# Editing a nanobody against a perlucin-like protein

The starting design is a 125-residue nanobody with no well-defined pose on its target, a perlucin-like protein from Veneridae, the venus clams. All structures and outcomes here are computational predictions, best read as informed guesses rather than measured results.

Target (possibly one domain of the protein): MMKILLILSFLLQAAGSACPGGWKQNGQSCYLFSHDKEDWPGAYTMCTVMNAHLVEIDDIDENKFLVSNAQSEIIARETFWMGLSDTMEEGVWTWMTSRQPSTQYTNWAPDQPSIVNSFNQYGRKQENCANFHGTQGFWSDALCSLPDYYICEKRAQSAPIVG

Starting nanobody: QVQLVESGGGLVQAGGSLRLACIASGRFSLIDAMAWFRQAPGKEREFVAAIRLSSGKQYYGESVKGRFTISRDNAKNTVYLQMNRLKPEDTAVYFCAALAFPLDGRHPNEPTFFWGQGTQVTVSS

In silico complex, binder last:
Amino acid sequence: MMKILLILSFLLQAAGSACPGGWKQNGQSCYLFSHDKEDWPGAYTMCTVMNAHLVEIDDIDENKFLVSNAQSEIIARETFWMGLSDTMEEGVWTWMTSRQPSTQYTNWAPDQPSIVNSFNQYGRKQENCANFHGTQGFWSDALCSLPDYYICEKRAQSAPIVG
Amino acid sequence: QVQLVESGGGLVQAGGSLRLACIASGRFSLIDAMAWFRQAPGKEREFVAAIRLSSGKQYYGESVKGRFTISRDNAKNTVYLQMNRLKPEDTAVYFCAALAFPLDGRHPNEPTFFWGQGTQVTVSS
């Protein structure tokens, strides 16, 4: 009785995670590469209505996973909005869902984020949103108003355990 | 403050059609999208469709793509969900939602949902 209960409890916790159709699984996360373009706020909104968020890239293995899956899409040469912005404080790039500064892992392209070419007539930088390059996985800052593809991320849902 | 009122739910036979309406009132300066969600008993709330107010772009969940159409009235704060070829698995309470995305020029806040009370849709076999 006790041993059977412990086995069932362990099996319930080991139930496989699943991603919805069209989403790519990596560990405990599901990722969607959009086939439509939005500006950054629109991309944020669309991920949110799908119970997801714009992708947050925490380490090199996650970055490599995204490159591999972008290359398997017909849009592999494109850029994708990600959940990284410095709109809260200029120059301080923050993951907008986790609210963590991007100090542990970054993959900015050379000379990024840009300092010089984006200032408006009031001296404020206007490239306050980050996109992910599907070809090599580098990040760039860009105008949040530009239309771009986007990557949504959400936690993989546990399936009910039968048994 | 945004208030949402759904209408158009009811009982319909499989293969039939229904049209839901969501009338929104209140202040919309921060509303970026209107959406429909549904929840069947014992299940999590499921995304059905969304329309982005600035562009009119429409988005659909996989289970309803090709059968449901979201639209809005150009002159009113009303969003519709046309549901065709209904199946028993479409049986649920359907909720209208408004998604606020702050227009603060310095930083986005977390999105906020405003929810309607829901309308029951029952599809009999």
């Amino acid at each position: 009785m006790m041993k059977i209960l412990l086995i069932l409890s362990f099996l319930l916790q080991a139930a496989g995670s699943a991603c919805p159709g069209g989403w790519k699984q990596n560990g405990q996360s599901c990722y969607l590469f959009s086939h439509d373009k939005e500006d950054w706020p629109g991309a944020y909104t669309m991920c949110t209505v799908m119970n997801a968020h714009l992708v947050e890239i925490d380490d090199i293995d996650e970055n490599k996973f995204l490159v591999s899956n972008a290359q398997s899409e017909i849009i592999a040469r494109e850029t994708f909005w990600m959940g990284l912005s410095d709109t809260m404080e200029e120059g301080v790039w923050t993951w907008m869902t986790s609210r963590q500064p991007s100090t542990q892992y970054t993959n900015w392209a050379p000379d990024q984020p840009s300092i010089v070419n984006s200032f408006n007539q009031y001296g404020r930088k206007q490239e306050n949103c980050a996109n992910f390059h599907g070809t090599q996985g580098f990040w760039s800052d860009a105008l949040c108003s530009l239309p771009d593809y986007y990557i949504c991320e959400k936690r993989a849902q546990s399936a009910p355990i039968v048994g | 403050q945004v208030q949402l009122v759904e209408s158009g739910g009811g009982l319909v036979q499989a293969g039939g059609s229904l049209r839901l309406a969501c009338i929104a009132s209140g202040r919309f300066s921060l509303i970026d999208a209107m959406a429909w969600f549904r929840q069947a008993p014992g299940k999590e709330r499921e995304f059905v469709a969304a329309i982005r107010l600035s562009s009119g772009k429409q988005y659909y969940g996989e289970s309803v793509k090709g059968r449901f159409t979201i639209s809005r009235d150009n002159a009113k704060n009303t969003v519709y969900l046309q549901m065709n070829r209904l199946k028993p698995e479409d049986t649920a309470v359907y909720f209208c939602a408004a998604l606020a995305f702050p227009l603060d020029g310095r930083h986005p806040n977390e999105p906020t949902f405003f929810w309607g009370q829901g309308t029951q849709v029952t599809v009999s076999s």

Residues are numbered sequentially along each chain, without an antibody numbering scheme. Each trial edits the running best and is compared with it.

## Arginine 52 to serine

Binder Arg52, in CDR2, has no assignable contacts while the pose is uncertain. Shortening it to serine is expected to reduce affinity. The variant is just as hard to place, so the structure offers no reason.

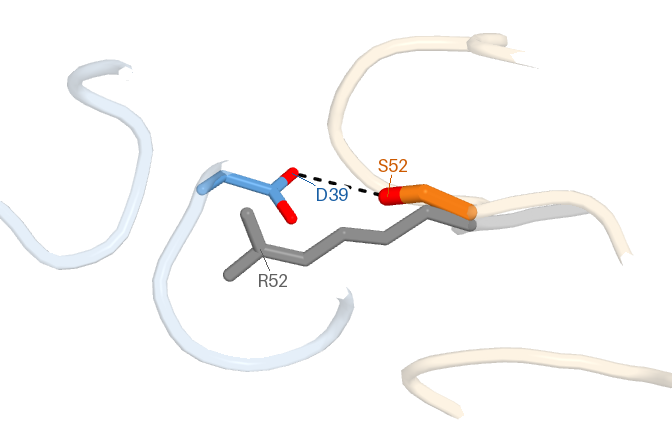
Arginine 52 to serine near target Asp39, with the old binder overlaid on the new pose, the old side chain gray, the new one orange and target residues blue. Here and below, any dashes link polar atoms that lie close in one sampled model; only those that persist from model to model count as bonds in the text.

## Arginine 52 to tryptophan, histidine 107 to methionine, asparagine 109 to glutamate

These edits span CDR2 and CDR3, at positions with no known partners. Together they are expected to reduce affinity. No clear pose emerges, and their effects cannot be separated.

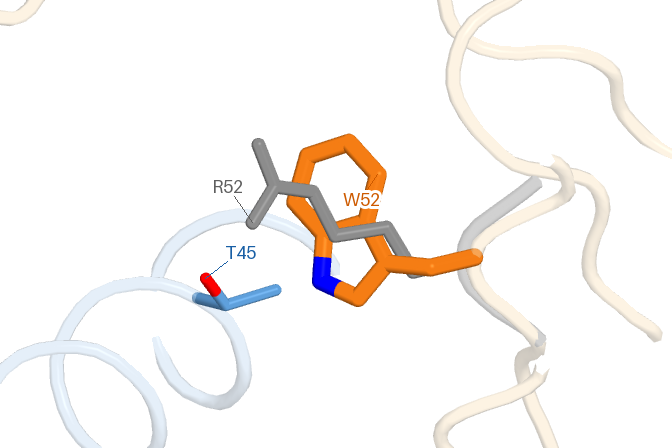
Arginine 52 to tryptophan near target Thr45, with the old binder overlaid on the new pose.

## Proline 108 to phenylalanine

Binder Pro108 lies in CDR3, also without defined contacts. Phenylalanine here is expected to enhance affinity greatly and enters the running best. The nanobody now adopts a definite pose, with Phe108 against target Trp40, Tyr44 and Met96. The ring probably anchors the loop by covering this aromatic, hydrophobic patch.

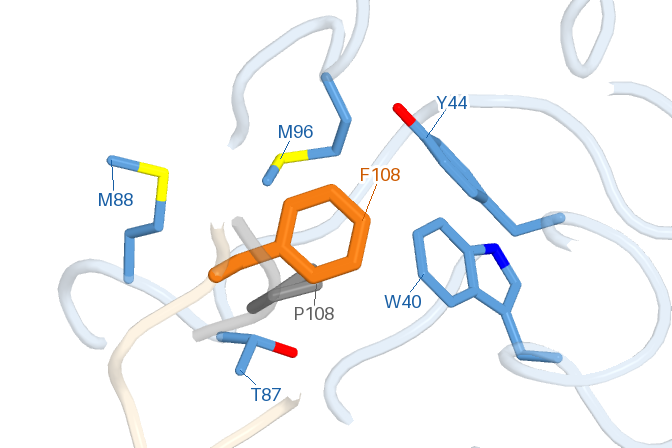
Proline 108 to phenylalanine among target Trp40, Tyr44, Thr87, Met88 and Met96.

## Leucine 99 to alanine

In CDR3, binder Leu99 rests on Thr45 and Thr48 of a target helix. With alanine, a large reduction in affinity is expected. The pose becomes uncertain again, suggesting that a lone methyl group cannot fill the space against the helix.

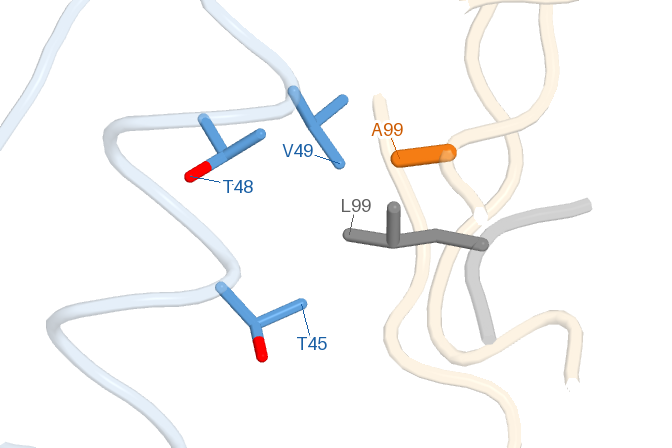
Leucine 99 to alanine beside target Thr45, Thr48 and Val49.

## Phenylalanine 101 to tyrosine

This edit adds a hydroxyl to a CDR3 ring that grazes target Pro41, Tyr44 and Thr45. Affinity is expected to stay about the same, so Phe101 remains. Tyr101 finds no lasting partner, while binder Ala50 and Leu99 reach target Val49 and binder Glu62 reaches target Gly21. The changes may simply balance.

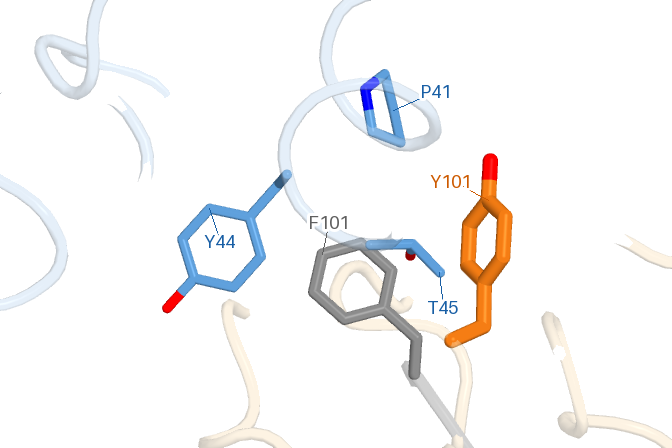
Phenylalanine 101 to tyrosine beside target Pro41, Tyr44 and Thr45.

## Aspartate 32 to asparagine, arginine 52 to glutamate, phenylalanine 108 to glycine

Binder Asp32, in CDR1, hydrogen-bonds to target Thr45. Binder Arg52 forms salt bridges with target Glu38 and Asp39, and Phe108 covers the hydrophobic patch. The combination is expected to reduce affinity sharply, and the pose is lost. Placing an acid beside acids and removing the ring are both plausible causes, though neither is tested alone.

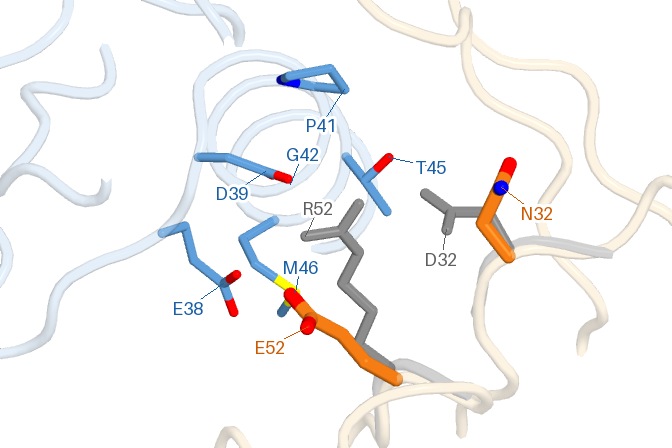
Arginine 52 to glutamate and aspartate 32 to asparagine, overlaid on the earlier pose, with target Glu38, Asp39, Pro41, Gly42, Thr45 and Met46.

## Leucine 99 to isoleucine

Binder Leu99, lying on target Thr45 and Thr48, gives way to an isomer that branches nearer the backbone. The edit is expected to enhance affinity and is carried forward.

Ile99 only brushes target Thr45 and Val49, so the benefit may come from reseating its neighbors. Binder Phe101 gains target Gly42, and binder Glu110 hydrogen-bonds to target Tyr44. Meanwhile, binder Asp32 and Phe47 let go of target Thr45 and Met50, respectively.

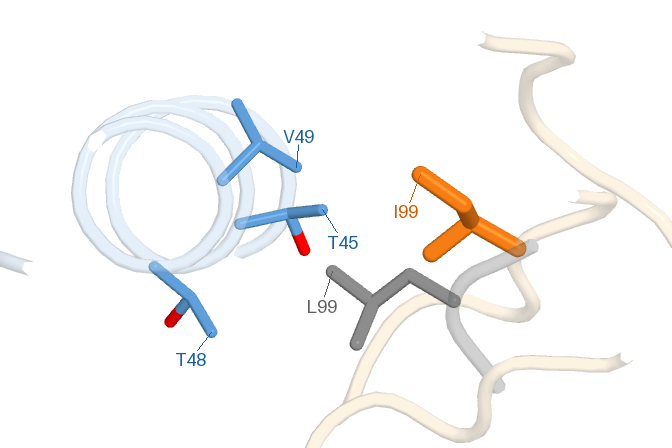
Leucine 99 to isoleucine beside target Thr45, Thr48 and Val49.

## Proline 111 to valine

Binder Pro111, in CDR3, sits against target Tyr44 and Thr45. Substituting valine is expected to reduce affinity greatly. Val111 keeps both partners, but binder Leu103 leaves target Trp40, Pro41 and Thr87. In this version of the loop, proline's rigidity may help hold Leu103 in place.

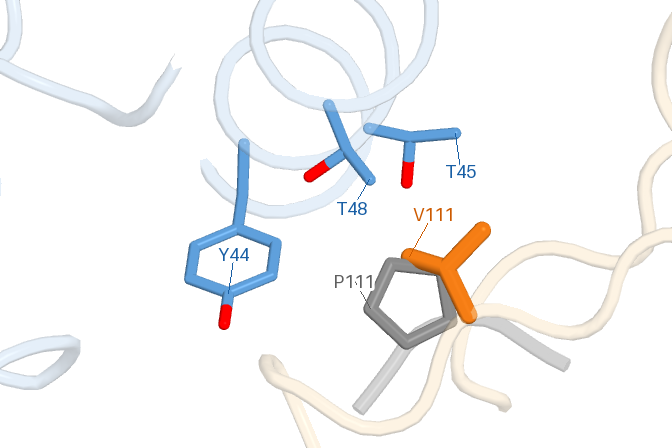
Proline 111 to valine beside target Tyr44, Thr45 and Thr48.

## Phenylalanine 101 to leucine, leucine 103 to glutamate, phenylalanine 108 to tyrosine

All three are hydrophobic CDR3 contacts. Phe101 touches target Pro41, Gly42 and Thr45; Leu103 touches target Trp40, Pro41, Thr87 and Cys144; and Phe108 covers its patch. A steep reduction in affinity is expected.

The pose shifts: Leu101 keeps only target Pro41, Glu103 disengages, and Tyr108 moves toward target Met88 and Arg99 while keeping Met96. Lost nonpolar packing is a likely cause, but no single edit can be blamed.

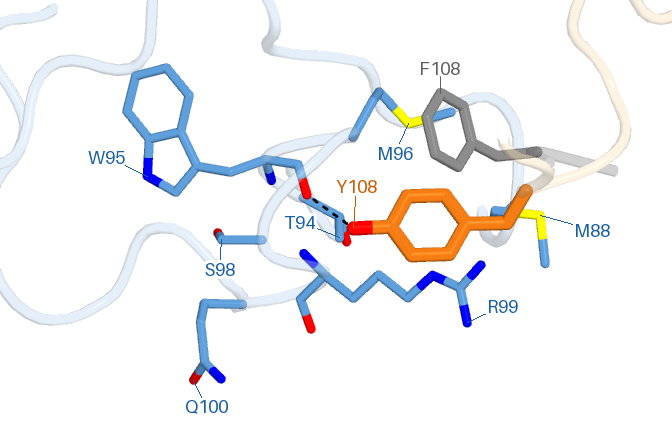
Phenylalanine 108 to tyrosine, with the old binder overlaid on the new pose, among target Met88, Thr94, Trp95, Met96, Ser98, Arg99 and Gln100.

## Proline 111 to tyrosine

Here a large ring replaces the binder proline that lies against target Tyr44 and Thr45. This is expected to reduce affinity severely. No reliable pose remains, perhaps because tyrosine both crowds the helix and relaxes the loop's backbone.

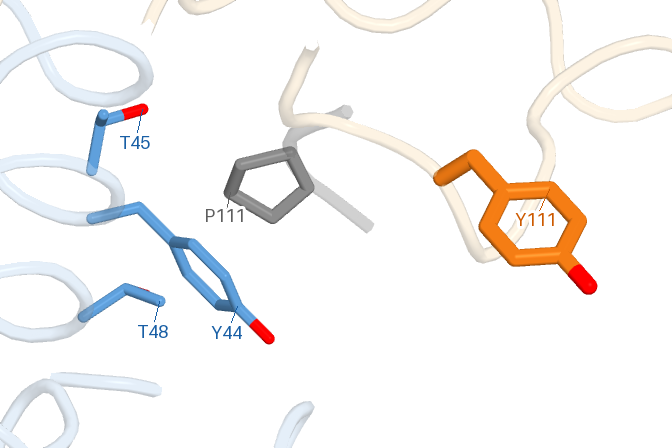
Proline 111 to tyrosine, overlaid on the earlier pose, beside target Tyr44, Thr45 and Thr48.

## Leucine 103 to arginine

Binder Leu103 nestles among target Trp40, Pro41, Thr87 and Cys144. Arginine in its place is expected to reduce affinity. It makes no persistent contact, and neighboring Pro102 loses target Tyr44. This largely nonpolar site seems unsuited to a charge, consistent with glutamate also disengaging from it.

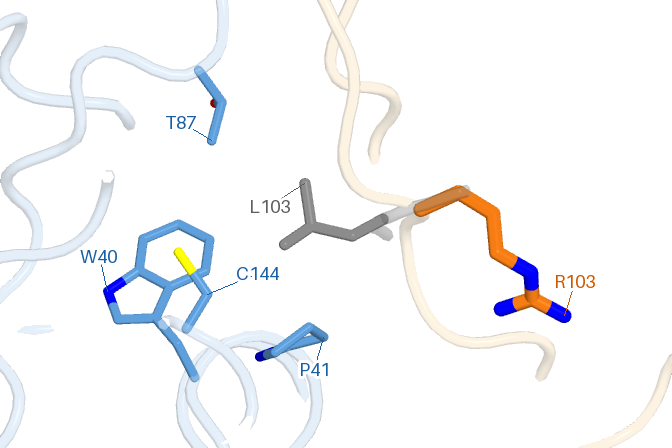
Leucine 103 to arginine among target Trp40, Pro41, Thr87 and Cys144.

## Tyrosine 59 to glutamine, arginine 106 to isoleucine, phenylalanine 108 to leucine

Binder Tyr59, in CDR2, hydrogen-bonds to target Glu38 and leans on Met46. In CDR3, Arg106 lies against target Arg124 despite their like charges, and Phe108 covers its patch. The set is expected to reduce affinity.

In a shifted pose, Gln59 hydrogen-bonds to target Asp36 and Tyr150, Ile106 grazes target Thr87, and Leu108 retains only target Trp40. Thinner CDR3 packing may outweigh the new bonds.

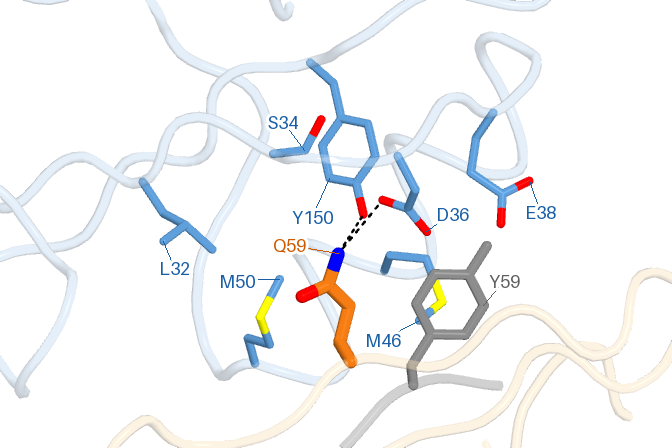
Tyrosine 59 to glutamine among target Leu32, Ser34, Asp36, Glu38, Met46, Met50 and Tyr150.

## Arginine 106 to serine

This edit removes the binder's positive charge beside target Arg124, along with their packing. Affinity is expected to fall. Ser106 scarcely reaches target Thr87, and binder Leu103 loses target Trp40, Pro41 and Thr87. The arginine may support the loop's placement enough to offset any repulsion.

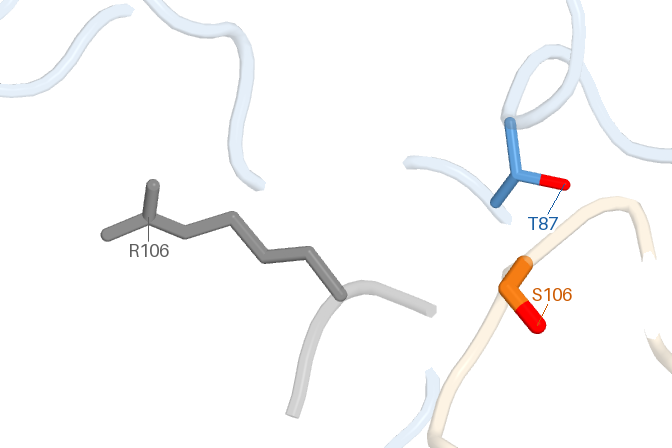
Arginine 106 to serine near target Thr87, with the old binder overlaid on the new pose.

## Serine 54 to lysine, lysine 57 to asparagine, histidine 107 to glycine

In CDR2, Ser54 has no regular partner and Lys57 touches target Asp36; His107, in CDR3, is also unengaged. The trio is expected to enhance affinity, and all three join the running best.

Lys54 forms a salt bridge with target Asp39. Asn57 stays on target Asp36 and hydrogen-bonds to Glu38 and the backbone of Lys37, while Gly107 makes no stable contact. A better match to this acidic loop plausibly outweighs some lost packing by binder Phe101 and Pro102, though individual contributions are unknown.

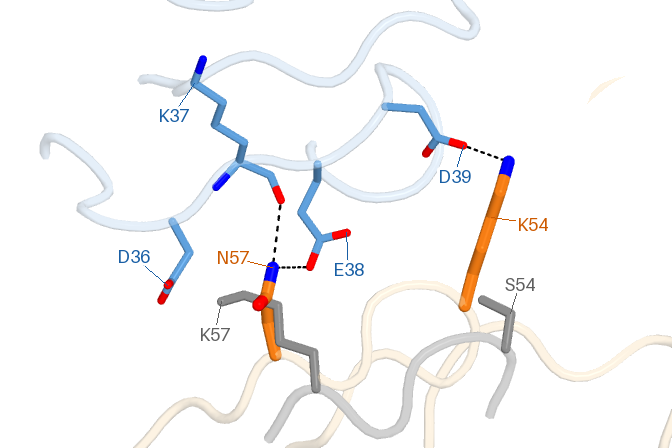
Lysine 57 to asparagine and serine 54 to lysine beside target Asp36, Lys37, Glu38 and Asp39.

## Arginine 52 to asparagine, asparagine 109 to proline, proline 111 to valine

Binder Arg52 pairs with target Glu38 and Asp39 and touches Gly42 and Met46. Binder Asn109 has no consistent partner, and Pro111 now rests on target Tyr44 and Thr48. An enhancement in affinity is expected, so these edits are kept.

Asn52 hydrogen-bonds to target Glu38, and Val111 preserves the proline's contacts. Pro109 settles on target Trp40, Tyr44 and Met96, with a backbone hydrogen bond to Tyr44. Valine 111 fared poorly alone in an earlier design; the new proline may supply the missing rigidity, and Lys54 may make up for the arginine's charge. Neither idea is tested separately.

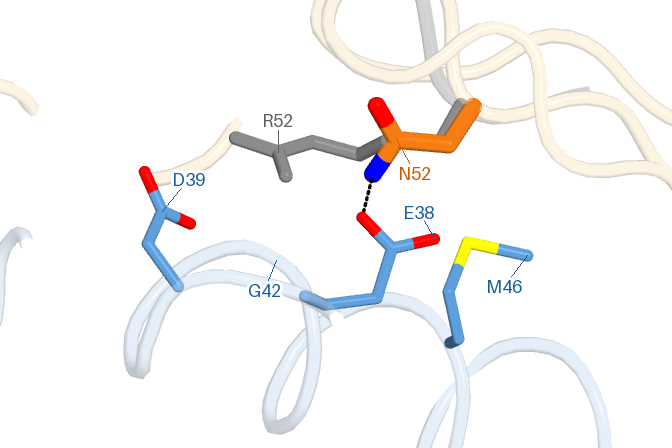
Arginine 52 to asparagine beside target Glu38, Asp39, Gly42 and Met46.

## Tyrosine 59 to asparagine

Binder Tyr59 now hydrogen-bonds to target Glu38 and Tyr150 and touches Met46. Asparagine is expected to leave affinity essentially unchanged and is not adopted. It keeps the Tyr150 bond and meets target Met50, while binder Ala50 and Asn57 close in on target Met46 and Glu38, apparently compensating for the ring.

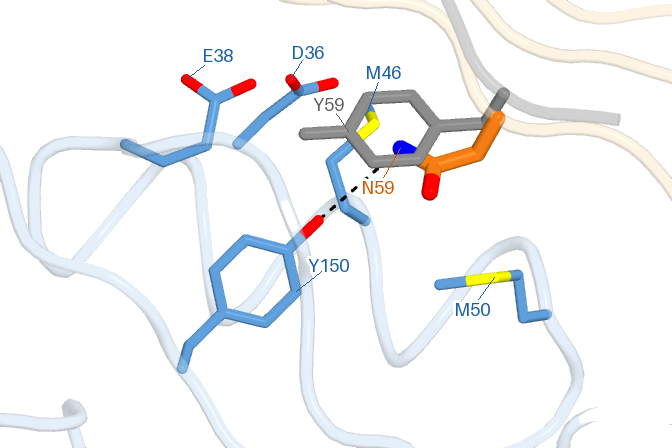
Tyrosine 59 to asparagine among target Asp36, Glu38, Met46, Met50 and Tyr150.

## Tyrosine 59 to serine, isoleucine 99 to valine, phenylalanine 101 to tyrosine

Binder Tyr59 has the partners just described, Ile99 touches target Thr45 and Val49, and Phe101 touches target Trp40, Pro41 and Tyr44. Little change in affinity is expected, and the running best stands.

Ser59 makes only faint contact, Val99 keeps target Val49, and Tyr101 keeps target Pro41 and Tyr44. Binder Asp104 takes over from Glu110 in a salt bridge with target Arg99. The hydrophobic contacts that remain may be sufficient.

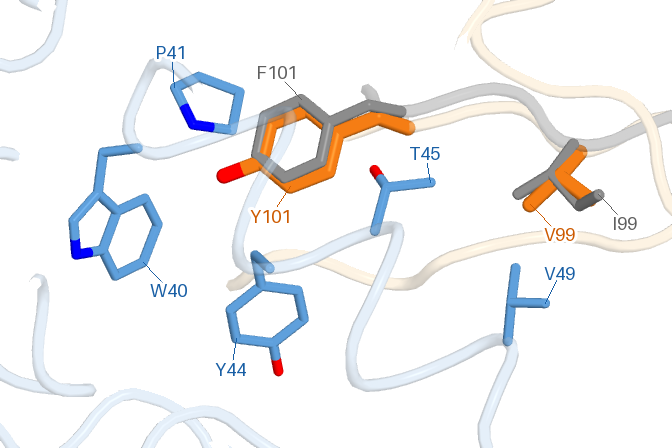
Phenylalanine 101 to tyrosine and isoleucine 99 to valine beside target Trp40, Pro41, Tyr44, Thr45 and Val49.

## Glycine 107 to tyrosine, proline 109 to tryptophan, phenylalanine 113 to threonine

In CDR3, Gly107 skims target Met88, Pro109 sits on target Trp40, Tyr44 and Met96, and Phe113 covers target Thr48 and Val49. These edits are expected to reduce affinity.

The pose moves, leaving Tyr107 without a partner and Thr113 just reaching target Thr48. Trp109 touches target Tyr44, Thr87, Met88 and Met96 but lacks the backbone hydrogen bond, and binder Phe101 loses target Pro41 and Tyr44. A reshaped loop and poorer helix coverage could both contribute.

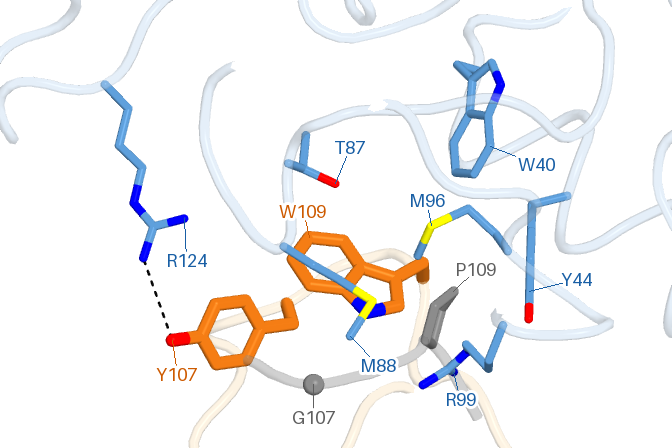
Proline 109 to tryptophan and glycine 107 to tyrosine among target Trp40, Tyr44, Thr87, Met88, Met96, Arg99 and Arg124.

## The resulting design

The overall best carries Asn52, Lys54, Asn57, Ile99, Gly107, Phe108, Pro109 and Val111. Its modelled interface is well defined, and its affinity is expected to be greatly enhanced over the start.

Final nanobody: QVQLVESGGGLVQAGGSLRLACIASGRFSLIDAMAWFRQAPGKEREFVAAINLKSGNQYYGESVKGRFTISRDNAKNTVYLQMNRLKPEDTAVYFCAAIAFPLDGRGFPEVTFFWGQGTQVTVSS

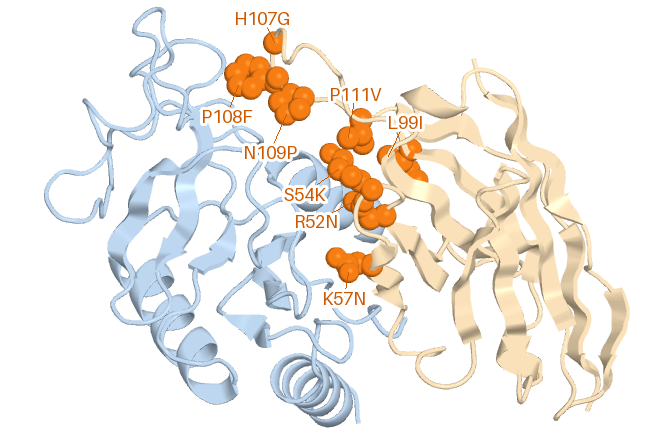
The final complex, with the target pale blue, the binder pale orange and side chains that differ from the start as orange spheres.

## What this target wants from a binder

The predictions favor nonpolar cover along the target helix from Trp40 to Met50. Binder Ile99, Phe101, Val111 and Phe113 provide it, helped by framework Phe37 and Phe47. Position 99 suits a branched aliphatic side chain, and position 101 tolerates either phenylalanine or tyrosine. Binder Pro109 occupies the patch of target Trp40, Tyr44 and Met96, while Phe108, the clearest single gain, ends up on target Met88, Thr94, Met96 and Arg99. Binder Glu110 pairs with that arginine.

At the target's acidic loop, Asp36 to Asp39, the models favor hydrogen-bond donors and a positive charge: binder Asn52, Lys54, Ser55 and Asn57. Position 59 accepts smaller polar residues as well as tyrosine.

The predictions argue against alanine at binder position 99, a charge at 103, serine at 106 and a bulky ring at 111. Combinations that replace Phe108 or put an acid at 52 also fare poorly. These preferences can depend on the surrounding loop, as valine 111 shows, so each is worth rechecking when its neighbors change.